Student: The target is a DUF7674 domain-containing protein from an unclassified Collinsella.

Target sequence: MTEHELNAILMDAFPELKEELTLYMEEDGDGMDTGCFLTHEDVLHPFIDQAFKDEDQQILKRVGAYVERLLNLNDEYAENVAIVGIVEWIALDRPPLASLIPFGPKAQAAISEYRAEGNAQ

Starting nanobody: QVQLQESGGGLVQPGGSLRLSCAASGSRFTIVSMGWYRQAPGKQREQVATIFGRVRRDYADSVKGRFTISRDNAKNTVYLQMNSLKPEDTAVYYCNARSYDSRGLYYDSWGQGTQVTVSS

Predicted structure:
């Protein structure tokens, strides 16, 4: 799938980010064709961090659903963004957040791999 | 696109060790996997070890237990620790990175290779 299509899915899942994503894409990117690692890392990650700080369980529930939605697309780009761009960041850099997000089964399998690899060093 | 610089190859006796390094540089990019491939004279290039993201590692059966891949994300550098080296490990070792740039374009990038020779 294209950057445009995946960015549209991001905006659909998080309508409250639409203005910030639009500004980011115009100032630092190529509009809707902006690379999805950038939109997720620079806009979605701070939004998730704020939801954790605010104890906003509704947003955290939507994050879990969003990750599973991407993984269910059966698309390599969407999977790379979901796993490397979101799940890995949460599991390795935000461990308390990993316990609070109700991840679906595909994301849980990936998280289990990160914990096993971390223990093995 | 990403540019890869390998180092650490050389001549070593059987049973010895070497540590290969590969540094990635370039414009803003996200590396989703890095790894090492090798090619002996007259053979096809084969996977040795890869790391997906920062943690998920995959090894060729012939190197399991002897080689360890690791990644330093702060430096965008991958390492291959090669222990208990055997003459059959003699090859040119190539670093590989798979990445997406700021526009989401995919790159399958290769280094120029570093020679590893295991000989008495």
């Amino acid at each position: 799938m294209t950057e445009h299509e995946l960015n549209a899915i991001l905006m659909d899942a998080f309508p409250e980010l639409k203005e910030e994503l639009t500004l980011y894409m115009e100032e630092d990117g190529d509009g809707m064709d902006t690379g999805c690692f950038l939109t997720h890392e620079d806009v979605l990650h701070p939004f998730i961090d704020q939801a954790f700080k605010d104890e906003d369980q509704q947003i955290l529930k939507r994050v879990g659903a969003y990750v599973e939605r991407l993984l269910n697309l059966n698309d390599e780009y969407a999977e790379n963004v979901a796993i490397v761009g979101i799940v890995e960041w949460i599991a390795l850099d935000r461990p308390p957040l990993a316990s609070l997000i109700p991840f679906g089964p595909k994301a849980q399998a990936a998280i289990s791999e990160y914990r096993a690899e971390g223990n093995a060093q | 696109q990403v540019q890869l610089q390998e180092s650490g190859g050389g001549l070593v006796q059987p049973g010895g060790s070497l540590r290969l390094s590969c540094a990635a540089s370039g414009s803003r990019f996200t590396i989703v996997s890095m790894g090492w491939y090798r090619q002996a004279p007259g053979k096809q290039r084969e996977q040795v070890a890869t790391i997906f993201g920062r943690v998920r590692r995959d090894y060729a059966d012939s190197v399991k237990g002897r080689f360890t891949i690791s990644r330093d994300n702060a430096k965008n550098t991958v390492y291959l620790q090669m222990n208990s080296l055997k003459p059959e490990d003699t090859a040119v070792y190539y670093c590989n990175a798979r990445s997406y740039d700021s526009r989401g374009l995919y790159y399958d990038s290769w280094g120029q290779g570093t020679q590893v020779t295991v000989s008495s």

Tutor: All structures and outcomes here come from a prediction model and may not reflect real binding.

Student: Does the variant with lysine in place of the nanobody's Arg56 and asparagine in place of Asp58, numbered sequentially, show enhanced affinity?

Tutor: Yes, predicted affinity is enhanced, making this the current lead. In CDR2, Lys56 keeps arginine's packing and salt bridge with the target's Glu113, while position 58 has no steady contact either way. The nanobody's Arg103 loses its salt bridge to the target's Asp30, so the contacts don't explain the gain.

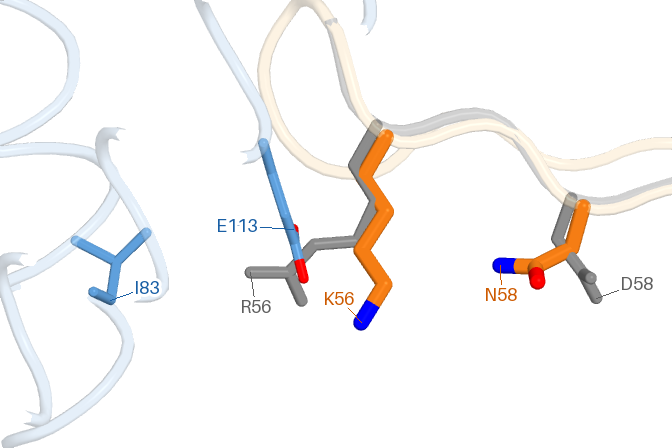
Lysine in place of Arg56 and asparagine in place of Asp58, with old side chains gray, new ones orange, and target Ile83 and Glu113 blue. Throughout, dashed lines are the polar contacts of just the one model drawn; a bond that most other predictions lack is treated as absent in the text.

Student: Do aspartate in place of Gly53 and methionine in place of Arg103 improve binding, or are they a liability?

Tutor: They're a severe predicted liability, leaving no reliable binding pose. Gly53 grazes the target's Val84 and Glu88, so aspartate may crowd that spot and repel the glutamate. Methionine also removes a CDR3 positive charge near the target's Asp30 and Asp33.

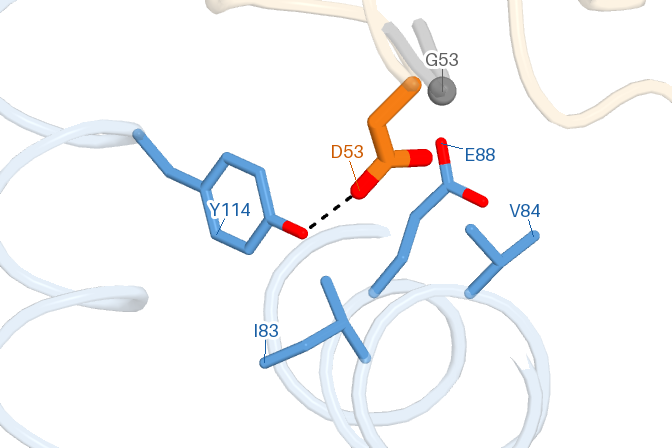
Aspartate in place of Gly53, with target Ile83, Val84, Glu88 and Tyr114.

Student: Do serine in place of Thr30 and asparagine in place of Arg54 strengthen the nanobody's hold?

Tutor: No, modelled binding gets far weaker, with no dependable placement. Thr30 in CDR1 rests against the target's Phe37. Arg54 lies against Leu92 and forms salt bridges with Glu88 and Asp93, which short, neutral asparagine cannot do. Either substitution could be responsible.

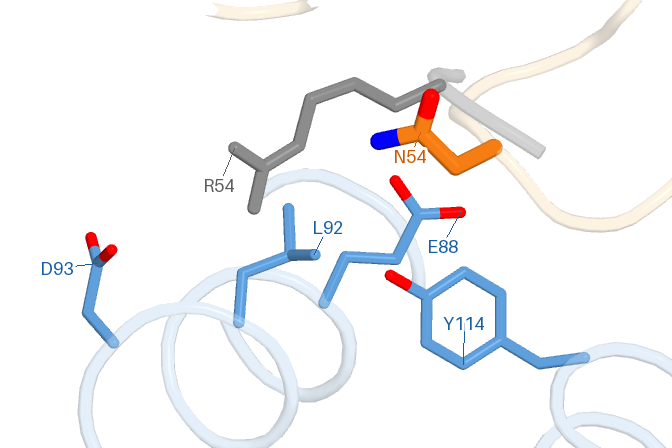
Asparagine in place of Arg54, with target Glu88, Leu92, Asp93 and Tyr114.

Student: Is binding better with histidine in place of Tyr59 and lysine in place of Ser102, or not?

Tutor: Better, the model says, and this becomes the current lead. Lys102 keeps serine's backbone hydrogen bond to the target's Gly35 and adds packing against Leu38, probably through its long carbon chain. Position 59 makes no steady contact. The nanobody's Arg28 and Arg103 gain salt bridges to the target's Glu41 and Asp30, respectively, though Lys56 loses its packing.

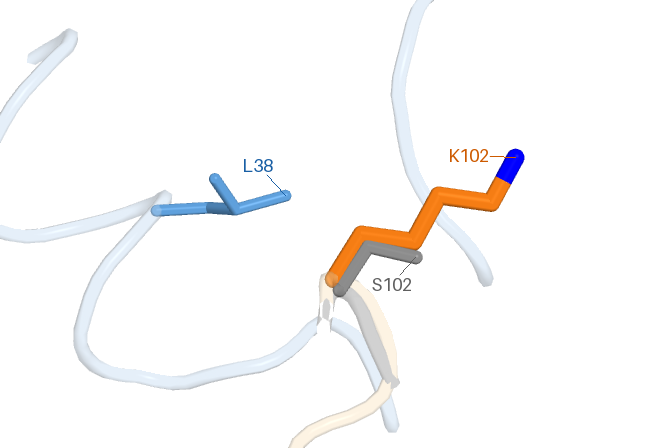
Lysine in place of Ser102, with target Leu38.

Student: Pick the word for binding with serine in place of Thr30 and threonine in place of Ile31: stronger or weaker?

Tutor: Much weaker by prediction, and the pose becomes uncertain. In the current lead, Thr30 meets the target's Phe37 and hydrogen-bonds to Glu41, while Ile31 only brushes Val84. Both substitutions trim nonpolar surface, which may loosen CDR1's fit.

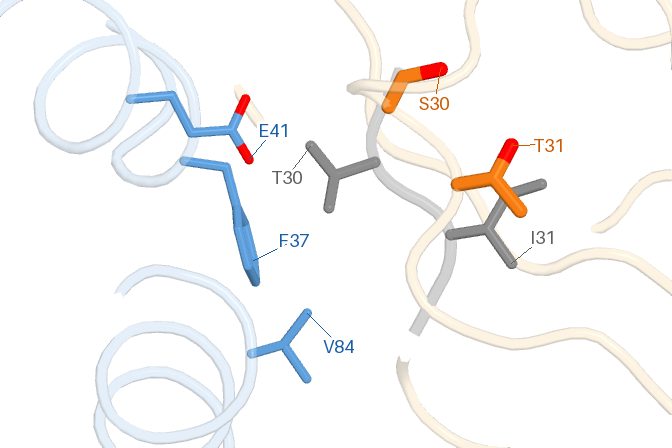
Serine in place of Thr30 and threonine in place of Ile31, with target Phe37, Glu41 and Val84.

Student: Do tryptophan in place of Tyr100 and asparagine in place of Gly104 enhance affinity over the current lead?

Tutor: No, expected affinity is greatly diminished, with no convincing pose. Tyr100 in CDR3 sits against the target's Phe37 and Tyr77 and hydrogen-bonds to Asn80. Tryptophan may be too bulky there, and asparagine adds a side chain where glycine skims Glu3, Gly35 and Tyr77.

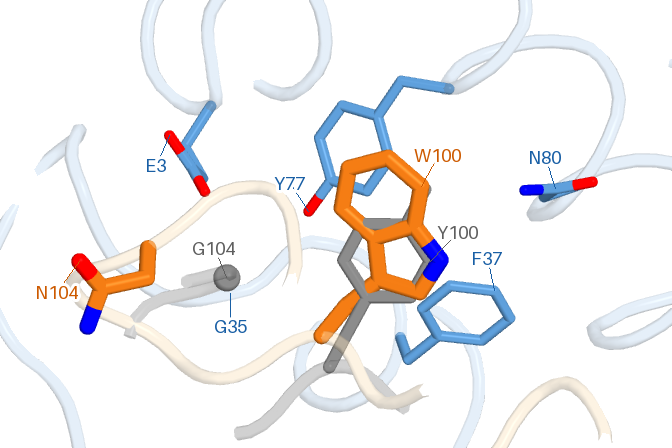
Tryptophan in place of Tyr100 and asparagine in place of Gly104, with target Glu3, Gly35, Phe37, Tyr77 and Asn80.

Student: Are isoleucine in place of Thr30 and aspartate in place of Arg54 an improvement or a liability?

Tutor: A major liability in the model, which cannot place the nanobody reliably. Isoleucine lacks a hydroxyl for the target's Glu41, and aspartate brings negative charge to where arginine pairs with Glu88 and Asp93. Repulsion is a plausible contributor.

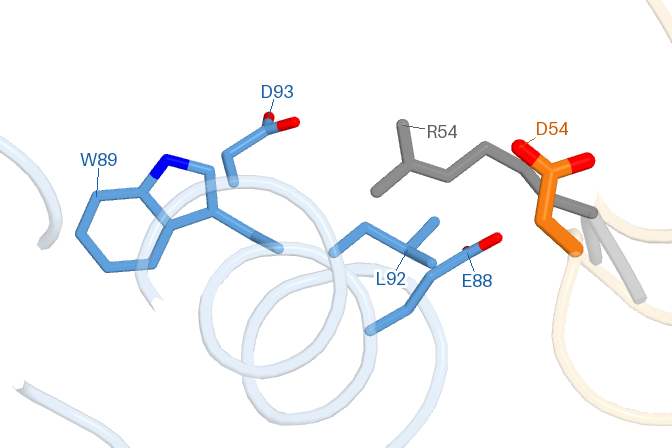
Aspartate in place of Arg54, with target Glu88, Trp89, Leu92 and Asp93.

Student: Do lysine in place of Tyr100 and valine in place of Lys102 strengthen the hold?

Tutor: No, predicted binding weakens sharply, and no trustworthy pose remains. Lysine offers no ring to the target's Phe37 and Tyr77, while branched valine may disturb the backbone that bonds to Gly35.

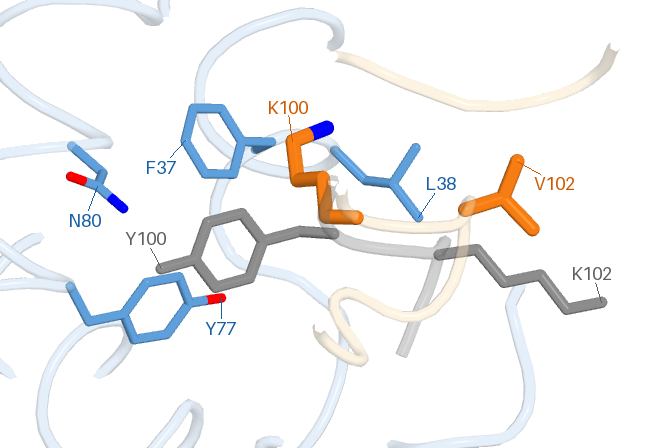
Lysine in place of Tyr100 and valine in place of Lys102, with target Phe37, Leu38, Tyr77 and Asn80.

Student: Is binding better with valine in place of Lys102 and serine in place of Gly104?

Tutor: No, it's predicted to be worse. Val102 still touches the target's Leu38 but loses the Gly35 hydrogen bond. Ser104 gains packing against Glu3 and Tyr77, plus hydrogen bonds to Tyr77 and the Cys36 backbone, apparently without compensating. Since a pose survives with Val102, losing Tyr100 probably drives the previous variant's collapse.

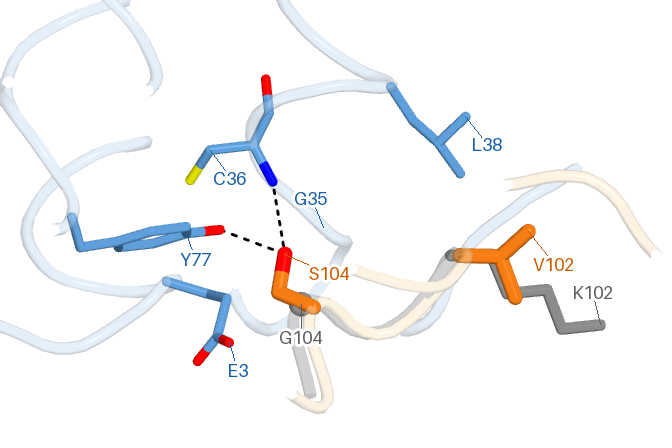
Serine in place of Gly104 and valine in place of Lys102, with target Glu3, Gly35, Cys36, Leu38 and Tyr77.

Student: Stronger or weaker with tryptophan in place of Tyr100 and arginine in place of Gly104?

Tutor: Far weaker in the prediction, without a credible pose. Arginine might complement the target's Glu3, but it is much larger than glycine. Tryptophan again replaces the tyrosine bonded to Asn80, making it a suspect, though it is never tested alone.

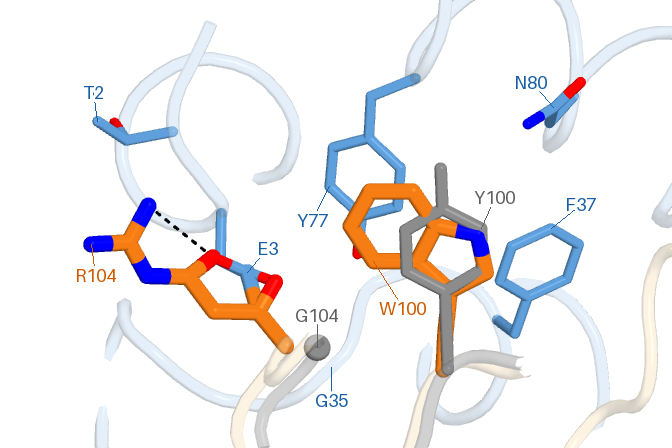
Tryptophan in place of Tyr100 and arginine in place of Gly104, with target Thr2, Glu3, Gly35, Phe37, Tyr77 and Asn80.

Student: Does the variant with valine in place of Tyr100 and glutamine in place of Arg103 show enhanced affinity?

Tutor: No, computed affinity is heavily diminished, and the placement is unreliable. Valine is probably too short to span the target's Phe37 and Tyr77, and its side chain cannot hydrogen-bond to Asn80. Glutamine gives up the salt bridge to Asp30.

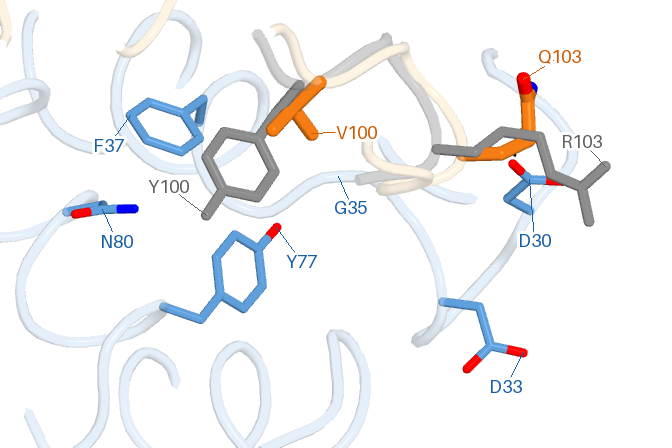
Glutamine in place of Arg103 and valine in place of Tyr100, with target Asp30, Asp33, Gly35, Phe37, Tyr77 and Asn80.

Student: Do threonine in place of Arg57 and isoleucine in place of Leu105 help binding or hurt it?

Tutor: They improve predicted binding, and this becomes the current lead. Arg57 only grazes the target's Glu117 and Gln121 by now, and threonine makes no steady contact. Position 105 brushes Glu3 either way. The nanobody's Lys56 regains its packing on the target's Glu113, so the benefit may be indirect.

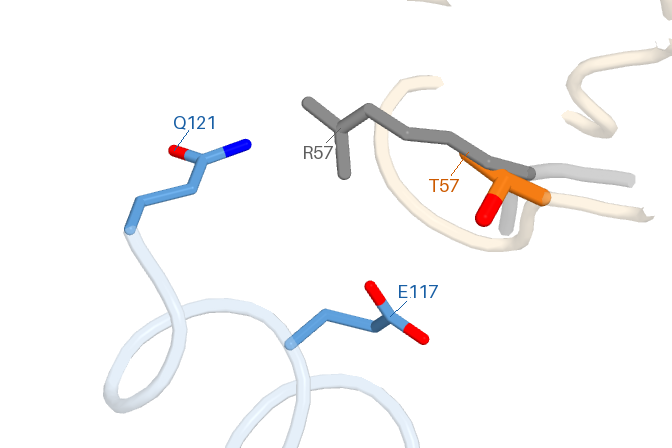
Threonine in place of Arg57, with target Glu117 and Gln121.

Student: Do arginine in place of Lys56 and serine in place of Lys102 tighten the hold?

Tutor: No, modelled binding gets weaker. These starting residues keep the salt bridge to the target's Glu113 and the hydrogen bond to Gly35, but lose the packing against Glu113 and Leu38. The nanobody's Arg28 also lets go of the target's Glu41. The lysines seem to offer fit as well as charge.

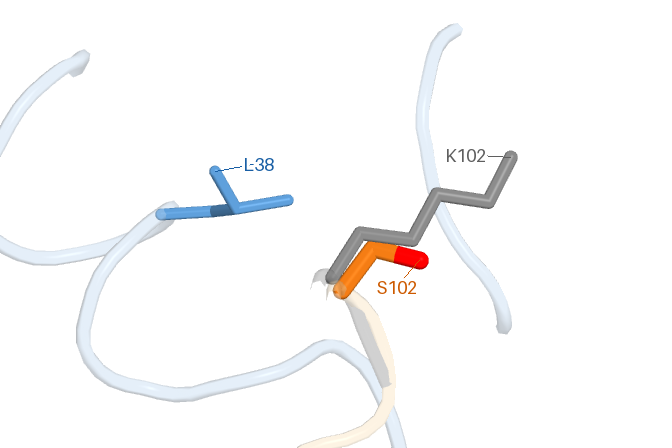
Serine in place of Lys102, with target Leu38.

Student: Is binding better with isoleucine in place of Thr30 and arginine in place of Lys56?

Tutor: No, it's expected to be much worse. Ile30 still meets the target's Phe37. Arg56 keeps the Glu113 salt bridge, trading its packing there for packing and a backbone hydrogen bond with Glu117. These contacts don't explain so large a drop, though every variant replacing Thr30 fares badly.

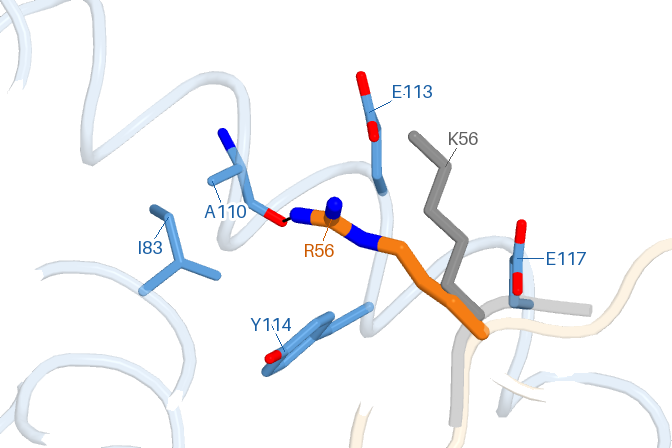
Arginine in place of Lys56, with target Ile83, Ala110, Glu113, Tyr114 and Glu117.

Student: Which word fits isoleucine in place of Arg54 and phenylalanine in place of Tyr100: stronger or weaker?

Tutor: Weaker, by a wide predicted margin, with no settled pose. Isoleucine might suit the target's Leu92 but cannot pair with Asp93. Phenylalanine keeps the ring but lacks a hydroxyl for Asn80. Nonpolar contact alone seems insufficient for at least one of these positions.

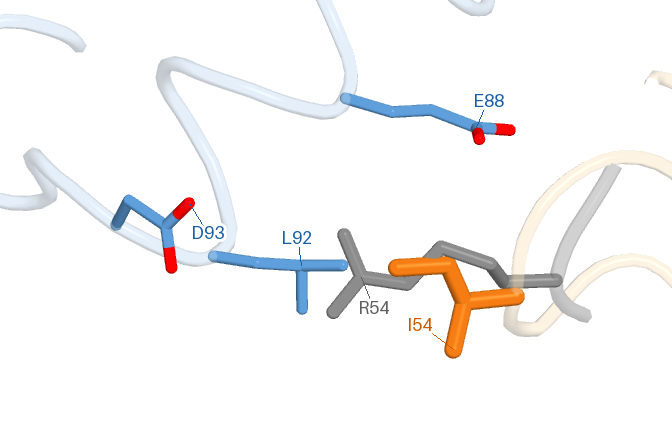
Isoleucine in place of Arg54, with target Glu88, Leu92 and Asp93.

Student: Do glycine in place of Lys102 and serine in place of Arg103 enhance affinity?

Tutor: No, predicted affinity is diminished. Gly102 keeps the backbone bond to the target's Gly35 but loses Leu38, and Ser103 reduces the Asp30 salt bridge to a hydrogen bond. The nanobody's Arg28 leaves the target's Leu38, Glu41 and Asp42 for Asp28, suggesting that CDR3 helps position CDR1.

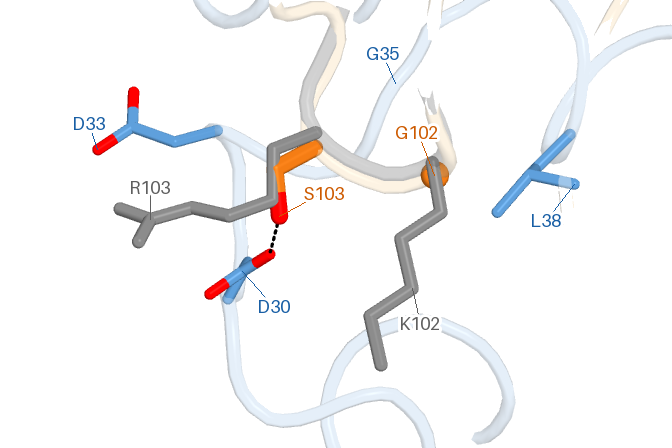
Glycine in place of Lys102 and serine in place of Arg103, with target Asp30, Asp33, Gly35 and Leu38.

Student: Are glutamate in place of Ser33 and leucine in place of Tyr106 an improvement or a liability?

Tutor: An improvement in modelled binding, and they are carried forward. Neither position steadily touches the target before or after, but the nanobody's Arg98 gains a salt bridge to the target's Glu76, perhaps through a small loop rearrangement.

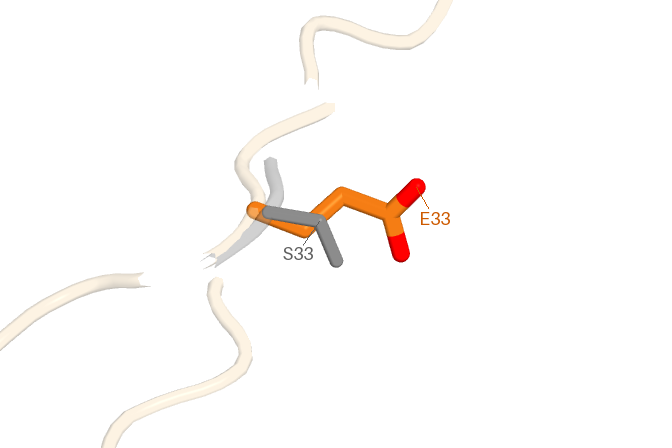
Glutamate in place of Ser33, with no target residue close enough to show.

Student: Which design is best overall?

Tutor: That last variant, predicted to bind far better than the start, with a confident interface. It carries Glu33, Lys56, Thr57, Asn58, His59, Lys102, Ile105 and Leu106.

Final nanobody: QVQLQESGGGLVQPGGSLRLSCAASGSRFTIVEMGWYRQAPGKQREQVATIFGRVKTNHADSVKGRFTISRDNAKNTVYLQMNSLKPEDTAVYYCNARSYDKRGILYDSWGQGTQVTVSS

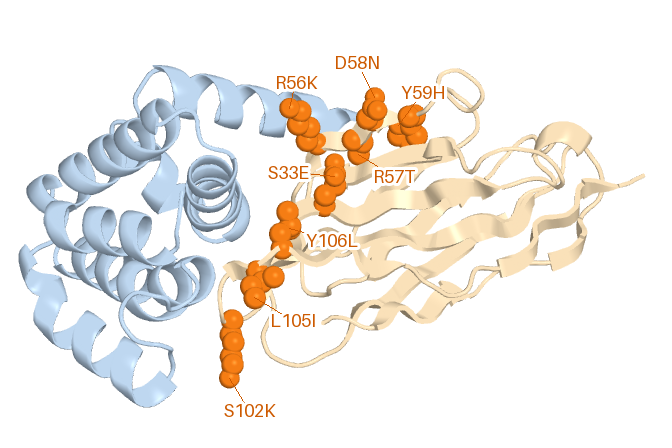
The final complex, with the target pale blue, the nanobody pale orange, and side chains that differ from the start as orange spheres.

Student: What does this target want from a binder?

Tutor: The predictions favor well-placed positive charges around a snug nonpolar center. The nanobody's Tyr100, Thr30, Val32 and Phe52 cover the target's Phe37, Tyr77 and Val84 between them, with hydroxyls at 100 and 30 available for Asn80 and Glu41. Nearby, the nanobody's Val55 rests on the target's Tyr114 and Glu117.

For the charges, they favor Arg28 facing the target's Glu41 and Asp42, Arg54 facing Glu88 and Asp93, Lys56 facing Glu113, and Arg98 facing Glu76. Lysine suits position 102, reaching the target's Leu38 while its backbone bonds to Gly35.

They argue against replacing Thr30, Arg54 or Tyr100, and against acidic side chains at 53 or 54, although paired substitutions leave individual blame uncertain. Adding contacts is no guarantee of better predicted binding, and changes at the margins of the interface can help.